# Fitting an antibody to a DUF433 surface

Charged groups and oily side chains make different demands on a binder: the first need partners to replace the water they lose, while the second need close, nonpolar cover. This site on a bacterial DUF433 domain-containing protein has both, with acidic, tryptophan-bearing helices beside loops carrying methionines and basic residues.

Target sequence: MDWRDHIETMPDRMMGKPVLKGTRLTVEIILDWLAAGWSEADLFENYPSLTPDGLRAIYAFASEAVHDRAMAA

Starting antibody Fv: VH: QVQLQESGPGLVKPSQTLSLSCTVSGGSISARGYRWSWIRQYPGKGLEWIGYILRKDKTAYNPSLKSRITISQHTSENQFSLKLNSVTVADTAVYYCARQRLGEEDEEAFDIWGQGTMVTVSS VL: QSVLTQPPSASGSPGQSVTISCTGTSSDSGFSNYVSWYQHHPGKAPKLIISENSIRASGVPDRFSGSKSGNTASLTVSGLQAEDEAEYYCSSHVNHLTMVFGGGTKLTVL

A model of the two together, with the target as the first chain:
Amino acid sequence: MDWRDHIETMPDRMMGKPVLKGTRLTVEIILDWLAAGWSEADLFENYPSLTPDGLRAIYAFASEAVHDRAMAA
Amino acid sequence: QVQLQESGPGLVKPSQTLSLSCTVSGGSISARGYRWSWIRQYPGKGLEWIGYILRKDKTAYNPSLKSRITISQHTSENQFSLKLNSVTVADTAVYYCARQRLGEEDEEAFDIWGQGTMVTVSS
Amino acid sequence: QSVLTQPPSASGSPGQSVTISCTGTSSDSGFSNYVSWYQHHPGKAPKLIISENSIRASGVPDRFSGSKSGNTASLTVSGLQAEDEAEYYCSSHVNHLTMVFGGGTKLTVL
């Protein structure tokens, strides 16, 4: 899974936040709901633009961000 | 044209539970893409967000009020409700219900508001 | 934790422009939360006027405009009219799940 196929950043849209390509759905809001105890099924119910591959890309994005932050410290 | 209307008692005694309902008309409370919110304004002060509810009874509450709040959906009546436990005079306010977009876009504005109902907490 | 700070009052004469600020507390340069603005006339429901920092809600005159730079959002009312006398609130979210309102600004048209 290469998250770069599913996630984009556009400086002039969504204030530069990472989003799923072709949507305005931010990576952050999905992760925040998961942290608040939402299931993946709850996410698919409430966010029609979210696909299983998009969600896997969000996990891959977060894993790389954690790795990069750990290496920079 | 979606409309919201608050209902409930205008007077509540200290230490009791405040119970309010919001009736949705011209639309469905079960529609995807929306949060259903409670907001209040104490006289002479600003607006304070209380909390919201979404489909499947998912909720979020203002941390300062969380231990006292219950927000519930009543889908068959096309309503949602607020219960606030152990009220004091500090809970005297105009209570609004409002519709909020469930932001795919982080937008989350309160686009439709009820007219408000005054609740006085007094012995 | 974000607290949205607004001046408690603002004023202007008819035809003038007034700008109301809304400043968030953030340690993160480039903190990117959208701000919305509400107009509230006493005795009526609040009304959405600006969403996503700068987008006017349907039916809102173009003399209302919004912007955001850094941790400060601004609402500008140009061509001030008597009907613009109201309370104005900014709103944003703290962590994408919880909402906050600014303290409100009472706009007086002189």

Every structure and outcome here is a computed prediction, with no binding measurement behind it. H: and L: mark the antibody's heavy and light chains, each numbered sequentially; unprefixed residues belong to the target. Each trial mutates the reference, the best design so far.

## Trial 1

Q: What happens with H:arginine 35 to serine, L:asparagine 95 to glycine and L:leucine 97 to tryptophan?

A: Predicted affinity is lower. L:Leu97 originally rests against Asp32 and Trp33, while the other two only graze the target. Tryptophan may crowd that spot, but the variant has no reliable pose to check.

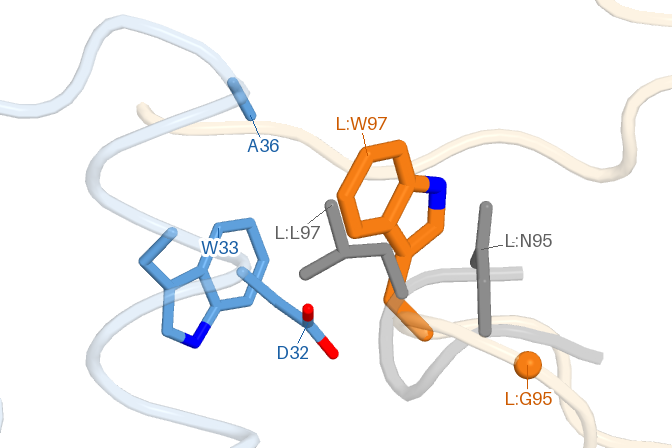
L:Leu97 to tryptophan and L:Asn95 to glycine near Asp32 and Trp33, with old side chains gray, new ones orange and target residues blue. In every panel, a dashed line is a polar contact in that particular model; a bond that most other predictions lack is treated as absent in the text.

## Trial 2

Q: What about H:arginine 35 to tryptophan, H:arginine 55 to serine and H:lysine 58 to arginine?

A: Predicted affinity drops, and the pose is uncertain. In the reference, H:Arg55 pairs with Glu45 and H:Lys58 with Asp42. Removing two arginines leaves less positive charge for this acidic helix, one possible cause.

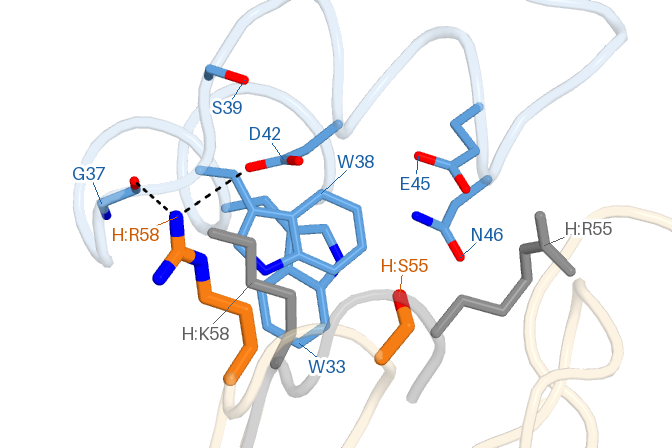
H:Lys58 to arginine and H:Arg55 to serine near Trp38, Asp42 and Glu45.

## Trial 3

Q: How do H:arginine 35 to tyrosine, H:leucine 102 to isoleucine and H:aspartate 106 to asparagine fare?

A: They lower predicted affinity. H:Tyr35 gains packing on Trp33, but H:Ile102 only brushes Asn46, where leucine lay against Asn46 and Tyr47. Isoleucine's earlier branch may fit less well. H:Asn106 loses aspartate's faint contacts.

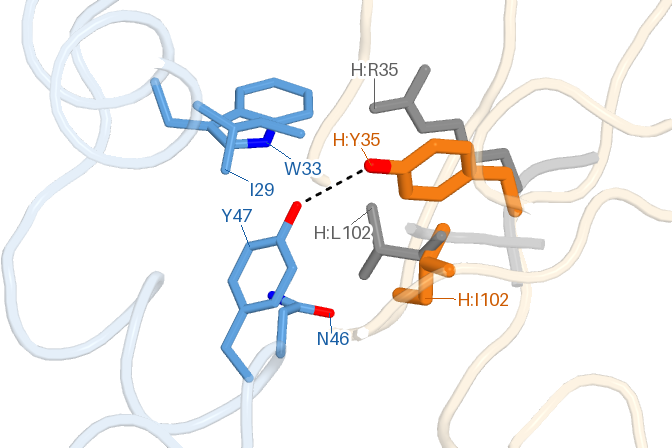
H:Arg35 to tyrosine and H:Leu102 to isoleucine near Trp33, Asn46 and Tyr47.

## Trial 4

Q: What follows from H:arginine 32 to lysine, H:arginine 55 to serine and L:tyrosine 34 to arginine?

A: Predicted affinity falls, with no dependable pose. Both original arginines bond to Glu45, and L:Tyr34 covers Met14 and Met15. Replacing that ring with a positive charge near Arg24 may be unfavorable.

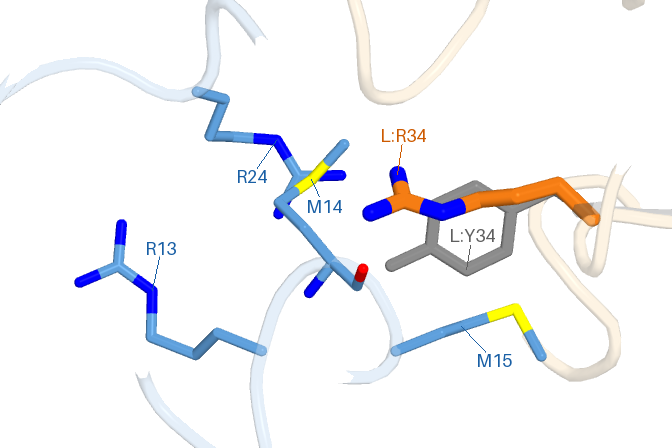
L:Tyr34 to arginine, overlaid on the reference pose near Met14, Met15 and Arg24.

## Trial 5

Q: What about H:arginine 55 to histidine, H:aspartate 106 to glycine and L:asparagine 95 to serine?

A: Predicted affinity is higher, and this becomes the reference. Position H:55 trades its Glu45 salt bridge for a hydrogen bond and packing with Asn46, a neutral amide suited to histidine's compact polar ring. H:Lys56 gains a salt bridge to Asp42. The other two positions make little contact before or after, though glycine may relax the heavy chain's third binding loop, CDR-H3. The three share the credit.

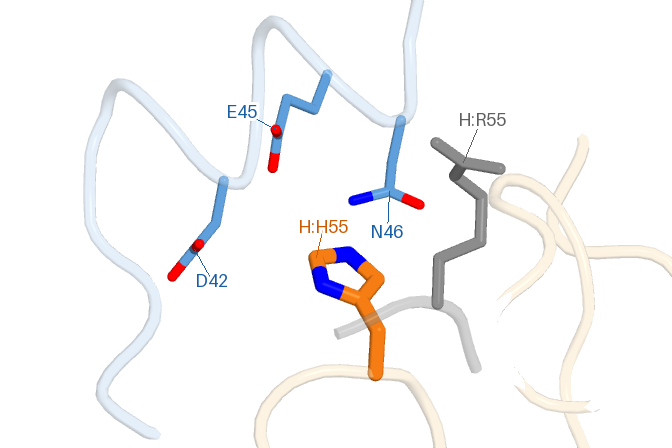
H:Arg55 to histidine near Asp42, Glu45 and Asn46.

## Trial 6

Q: How do H:arginine 32 to methionine, H:glycine 103 to tyrosine and L:leucine 97 to isoleucine compare?

A: The variant has lower predicted affinity. H:Met32 lies against Asn46 instead of pairing with Glu45, H:Tyr103 merely grazes Arg24, and L:Ile97 loses Ile29. The pose shifts, breaking the H:Lys56 bridge to Asp42, so the cost may be spread out.

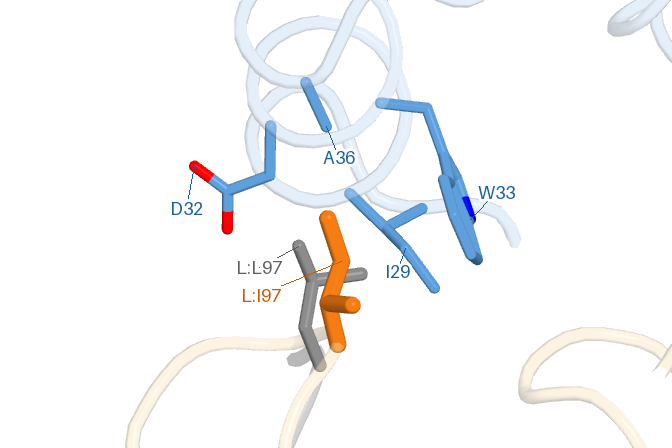
L:Leu97 to isoleucine near Ile29, Asp32 and Trp33.

## Trial 7

Q: What comes of H:glutamate 104 to aspartate with L:leucine 97 to methionine?

A: Predicted affinity is much lower. H:Glu104 lies along Arg24 and Leu25, hydrogen bonding to Ser49 and the Arg24 backbone. Aspartate keeps the charge but makes only a backbone-to-backbone bond with Arg24, suggesting that reach matters. L:Met97 retains Trp33 but loses Ile29 and Asp32.

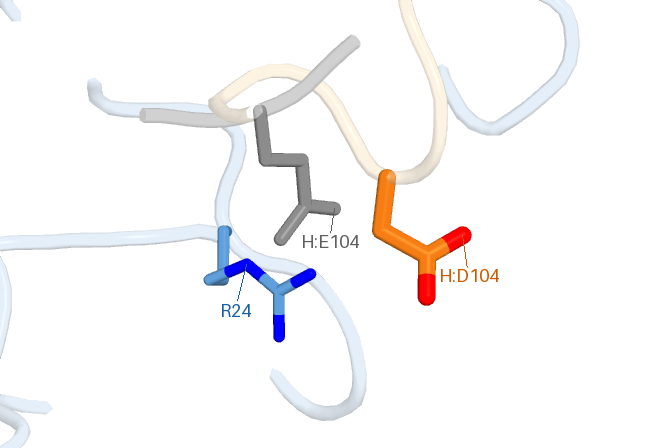
H:Glu104 to aspartate beside Arg24, with the reference overlaid on the new pose.

## Trial 8

Q: What about H:arginine 32 to tyrosine, H:glycine 103 to tryptophan and H:glutamate 105 to aspartate?

A: Predicted affinity goes down. The new rings find packing, H:Tyr32 on Glu45 and H:Trp103 on Pro48. H:Asp105, however, loses glutamate's salt bridge to Lys17 and its backbone bonds to Arg24. The added packing apparently cannot replace the lost polar contacts.

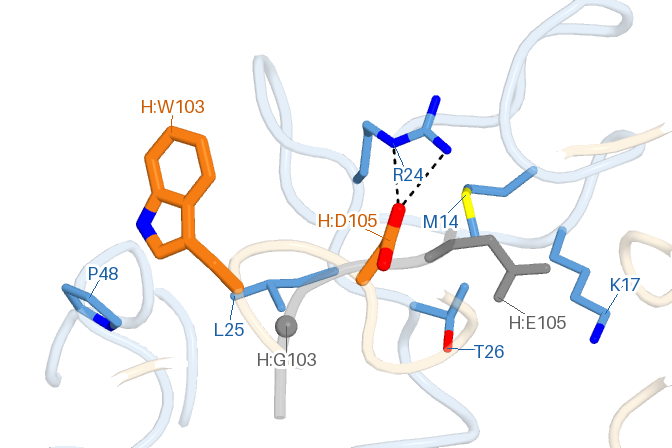
H:Glu105 to aspartate and H:Gly103 to tryptophan near Lys17, Arg24 and Pro48.

## Trial 9

Q: How does H:glutamate 107 to tyrosine fare with L:leucine 97 to isoleucine?

A: The pair lowers predicted affinity. H:Tyr107 exchanges a salt bridge to Arg24 for packing on Met14, and L:Ile97 again misses Ile29. The bonds from H:His55 to Asn46 and H:Lys56 to Asp42 also disappear, leaving several possible causes.

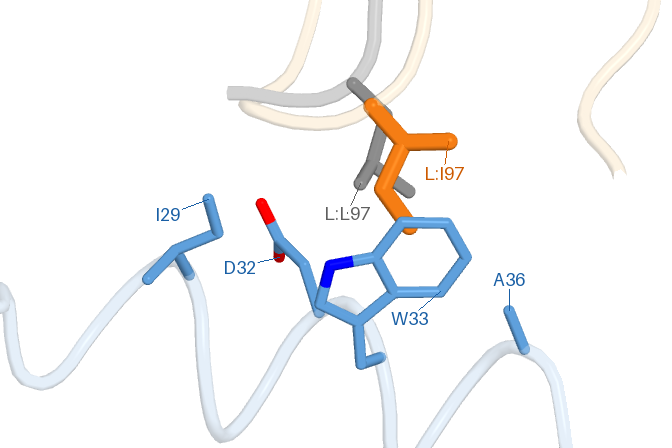
L:Leu97 to isoleucine beside Ile29, Asp32, Trp33 and Ala36.

## Trial 10

Q: What happens with H:glutamate 107 to aspartate and L:tyrosine 34 to phenylalanine?

A: Predicted affinity rises, making this the reference. Without its hydroxyl, the L:34 ring loses a hydrogen bond to Arg24 but now packs on nonpolar Met14 as well as Arg24. H:Asp107 also gives up its Arg24 salt bridge. Nearby, the H:Gly103 backbone bonds to Tyr47 and H:Glu105 to Thr26, so a better-seated CDR-H3 may outweigh both losses.

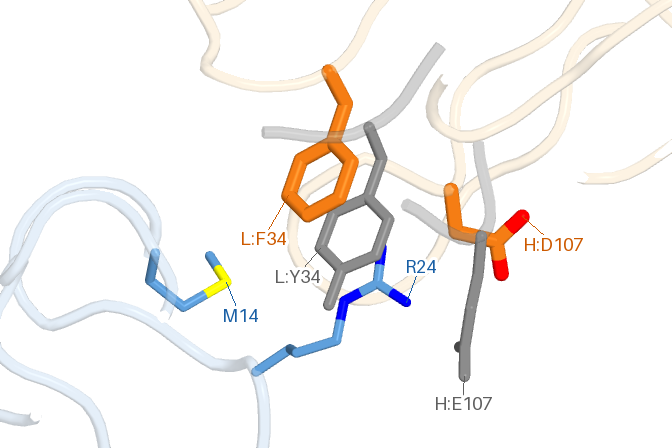
L:Tyr34 to phenylalanine and H:Glu107 to aspartate near Met14 and Arg24.

## Trial 11

Q: What about H:tyrosine 52 to arginine, H:glutamate 105 to aspartate and L:asparagine 33 to proline?

A: Predicted affinity falls sharply, and no trustworthy pose emerges. In the reference, H:Tyr52 meets Trp33, L:Asn33 meets Met15, and H:Glu105 links Lys17, Arg24 and Thr26. A shorter acid could strain that network, though the new arginine or rigid proline could also be responsible.

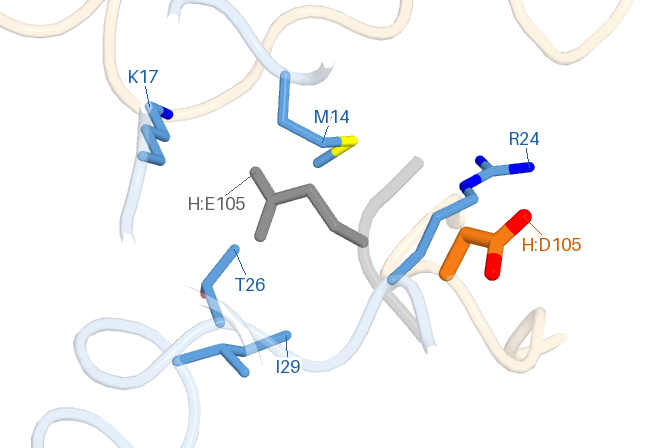
H:Glu105 to aspartate, overlaid on the reference pose near Lys17, Arg24 and Thr26.

## Trial 12

Q: How do H:arginine 32 to glycine and H:glycine 103 to arginine fare?

A: Much lower predicted affinity results, with an unreliable pose. H:Gly32 cannot pair with Glu45, and a large side chain at H:103 may disturb the backbone that bonds to Tyr47.

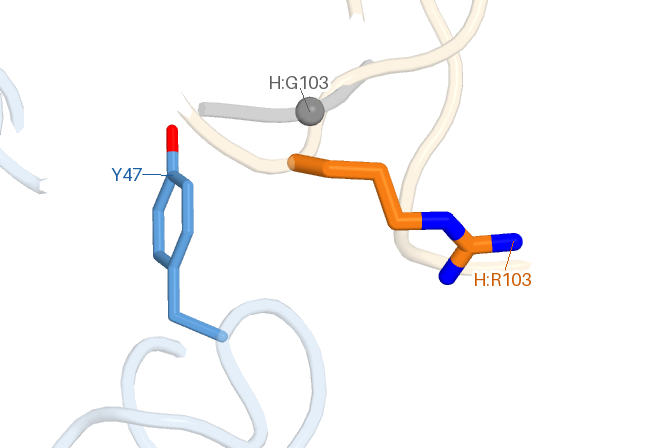
H:Gly103 to arginine near Tyr47.

## Trial 13

Q: What follows from H:tyrosine 52 to phenylalanine and H:glutamate 104 to serine?

A: Predicted affinity is far lower. H:Phe52 keeps the Trp33 contact, but H:Ser104 only skims the target, losing glutamate's bonds to Arg24 and Ser49. The pose shifts and both neighbors lose backbone bonds, suggesting that H:Glu104 anchors the loop.

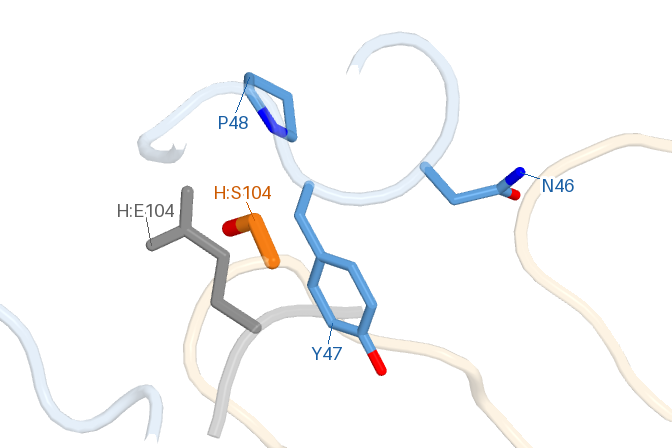
H:Glu104 to serine near Asn46, Tyr47 and Pro48, with the reference overlaid on the new pose.

## Trial 14

Q: What about L:serine 32 to arginine, L:leucine 97 to methionine and L:threonine 98 to arginine?

A: The trio gives higher predicted affinity and becomes the reference. Where serine scarcely reached Lys17, L:Arg32 packs along Met15 and Lys17 and hydrogen bonds to the Met15 backbone, a good use of its long, donor-rich side chain. Flexible L:Met97 trades Ile29 for Ala36, keeping Asp32 and Trp33. L:Arg98 makes no lasting contact. Methionine's presence here hints that aspartate was the problem in trial 7.

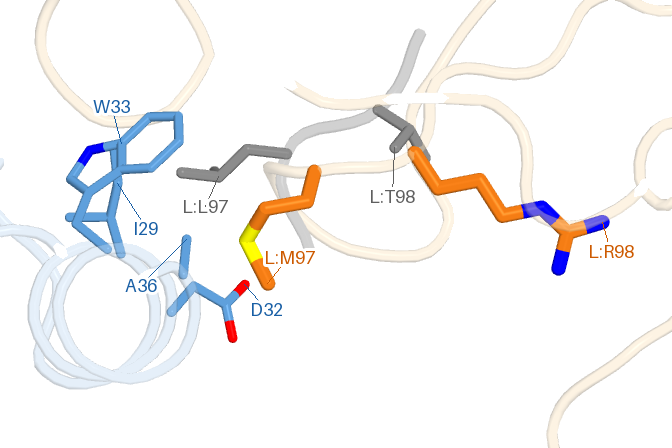
L:Leu97 to methionine and L:Thr98 to arginine near Asp32, Trp33 and Ala36.

## Trial 15

Q: How do H:arginine 32 to glycine, H:arginine 35 to leucine and L:isoleucine 55 to lysine compare?

A: Predicted affinity drops steeply. H:Leu35 gains packing on Trp33, and L:55 stays clear of the target. H:Gly32 loses Glu45, while H:Lys56 loses its bridges to Asp42 and Glu45, suggesting a wider loosening from the acidic helix.

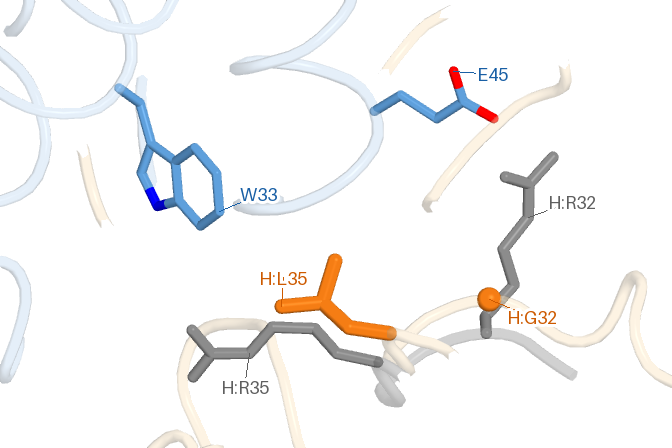
H:Arg35 to leucine and H:Arg32 to glycine near Trp33 and Glu45.

## Trial 16

Q: What comes of H:glutamate 104 to aspartate, L:phenylalanine 31 to glutamate and L:histidine 93 to leucine?

A: Predicted affinity is far below the reference's. H:Asp104 only brushes the residues glutamate held, and H:Gly103 and H:Glu105 lose hydrogen bonds. The light-chain positions have little or no target contact, so the shortened acid is the likeliest cause.

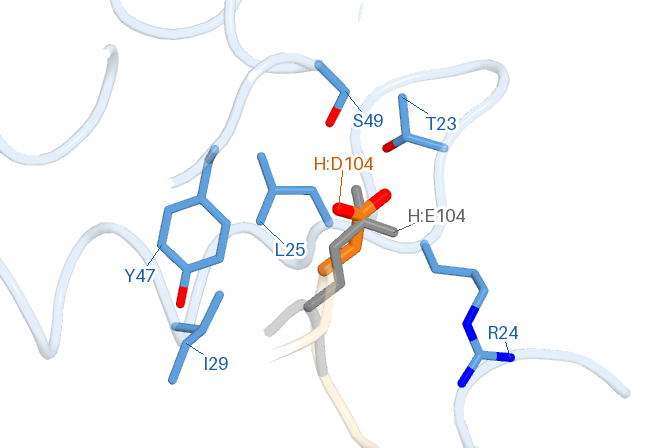
H:Glu104 to aspartate near Arg24, Leu25, Tyr47 and Ser49.

## Trial 17

Q: What about H:leucine 54 to threonine, L:valine 94 to asparagine and L:histidine 96 to asparagine?

A: Predicted affinity is much lower, and the pose is unresolved. In the reference, H:Leu54 covers Trp38, while L:His96 bonds to Asp32 and packs against Glu28, Ile29 and Trp33. Smaller polar replacements probably cover these surfaces poorly. L:Val94 has no steady contact to lose.

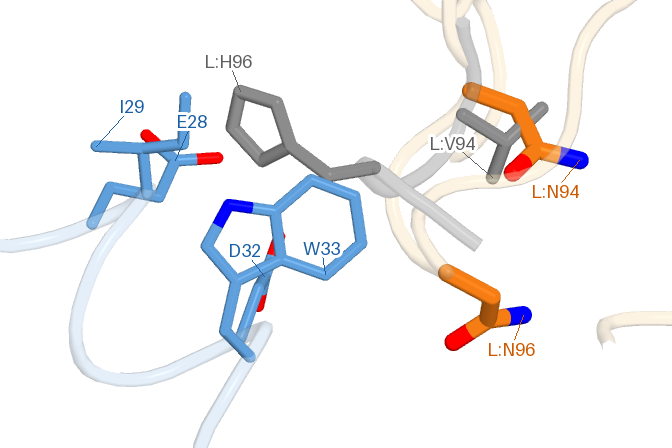
L:His96 and L:Val94 to asparagine, overlaid on the reference pose near Glu28, Asp32 and Trp33.

## Trial 18

Q: What happens with H:arginine 32 to glycine and H:tyrosine 34 to phenylalanine?

A: Predicted affinity is about the same, so the reference stays. H:34 has no steady target contact with either ring. Losing the H:Arg32 bridge to Glu45 seems to cost little, which points toward the accompanying mutations in trials 12 and 15.

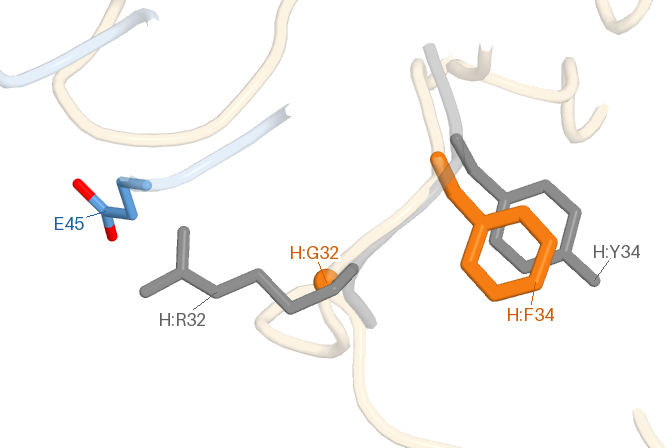
H:Arg32 to glycine and H:Tyr34 to phenylalanine, with Glu45.

## What this target wants

The best design is that of trial 14, which also carries the mutations from trials 5 and 10. Its modelled interface is confident, and its predicted affinity is far higher than the starting antibody's.

Final sequence: VH: QVQLQESGPGLVKPSQTLSLSCTVSGGSISARGYRWSWIRQYPGKGLEWIGYILHKDKTAYNPSLKSRITISQHTSENQFSLKLNSVTVADTAVYYCARQRLGEEGDEAFDIWGQGTMVTVSS VL: QSVLTQPPSASGSPGQSVTISCTGTSSDSGFRNFVSWYQHHPGKAPKLIISENSIRASGVPDRFSGSKSGNTASLTVSGLQAEDEAEYYCSSHVSHMRMVFGGGTKLTVL

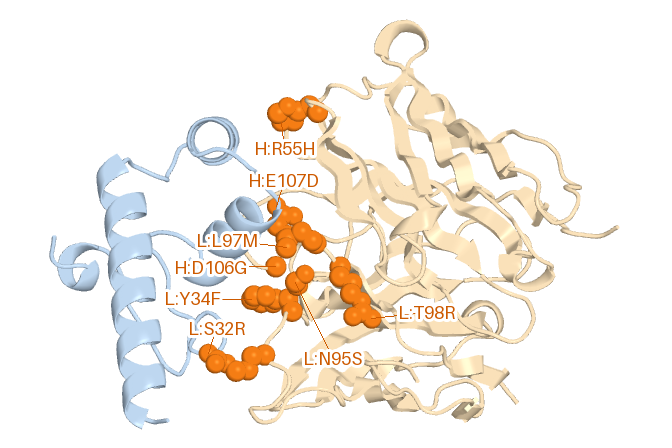
The final complex, with the target pale blue, the antibody pale orange and side chains that differ from the start as orange spheres.

Since mutations always come in groups, individual preferences remain inferences. The predictions most clearly favor a CDR-H3 with glycine at H:103, a full-length glutamate at H:104 reaching Ser49 and the Arg24 backbone, and another at H:105 reaching Lys17 and Thr26.

Along the acidic helix, they favor lysines at H:56 and H:58, with histidine at H:55 for Asn46. Nonpolar H:Leu54, H:Leu102 and L:Met97 cover the tryptophans, while L:His96 combines packing with bonds to Asp32. The methionine loop suits a plain aromatic ring at L:34 and a long hydrogen-bond donor at L:32.

The predictions disfavor shortening the glutamates at H:104 and H:105, adding bulk at H:103, and placing isoleucine at L:97. Every variant replacing H:Arg35 also has lower predicted affinity, which its slight contacts do not explain. Salt bridges are not equally valuable: those from H:32, H:55 and H:107 appear expendable when the surrounding fit holds.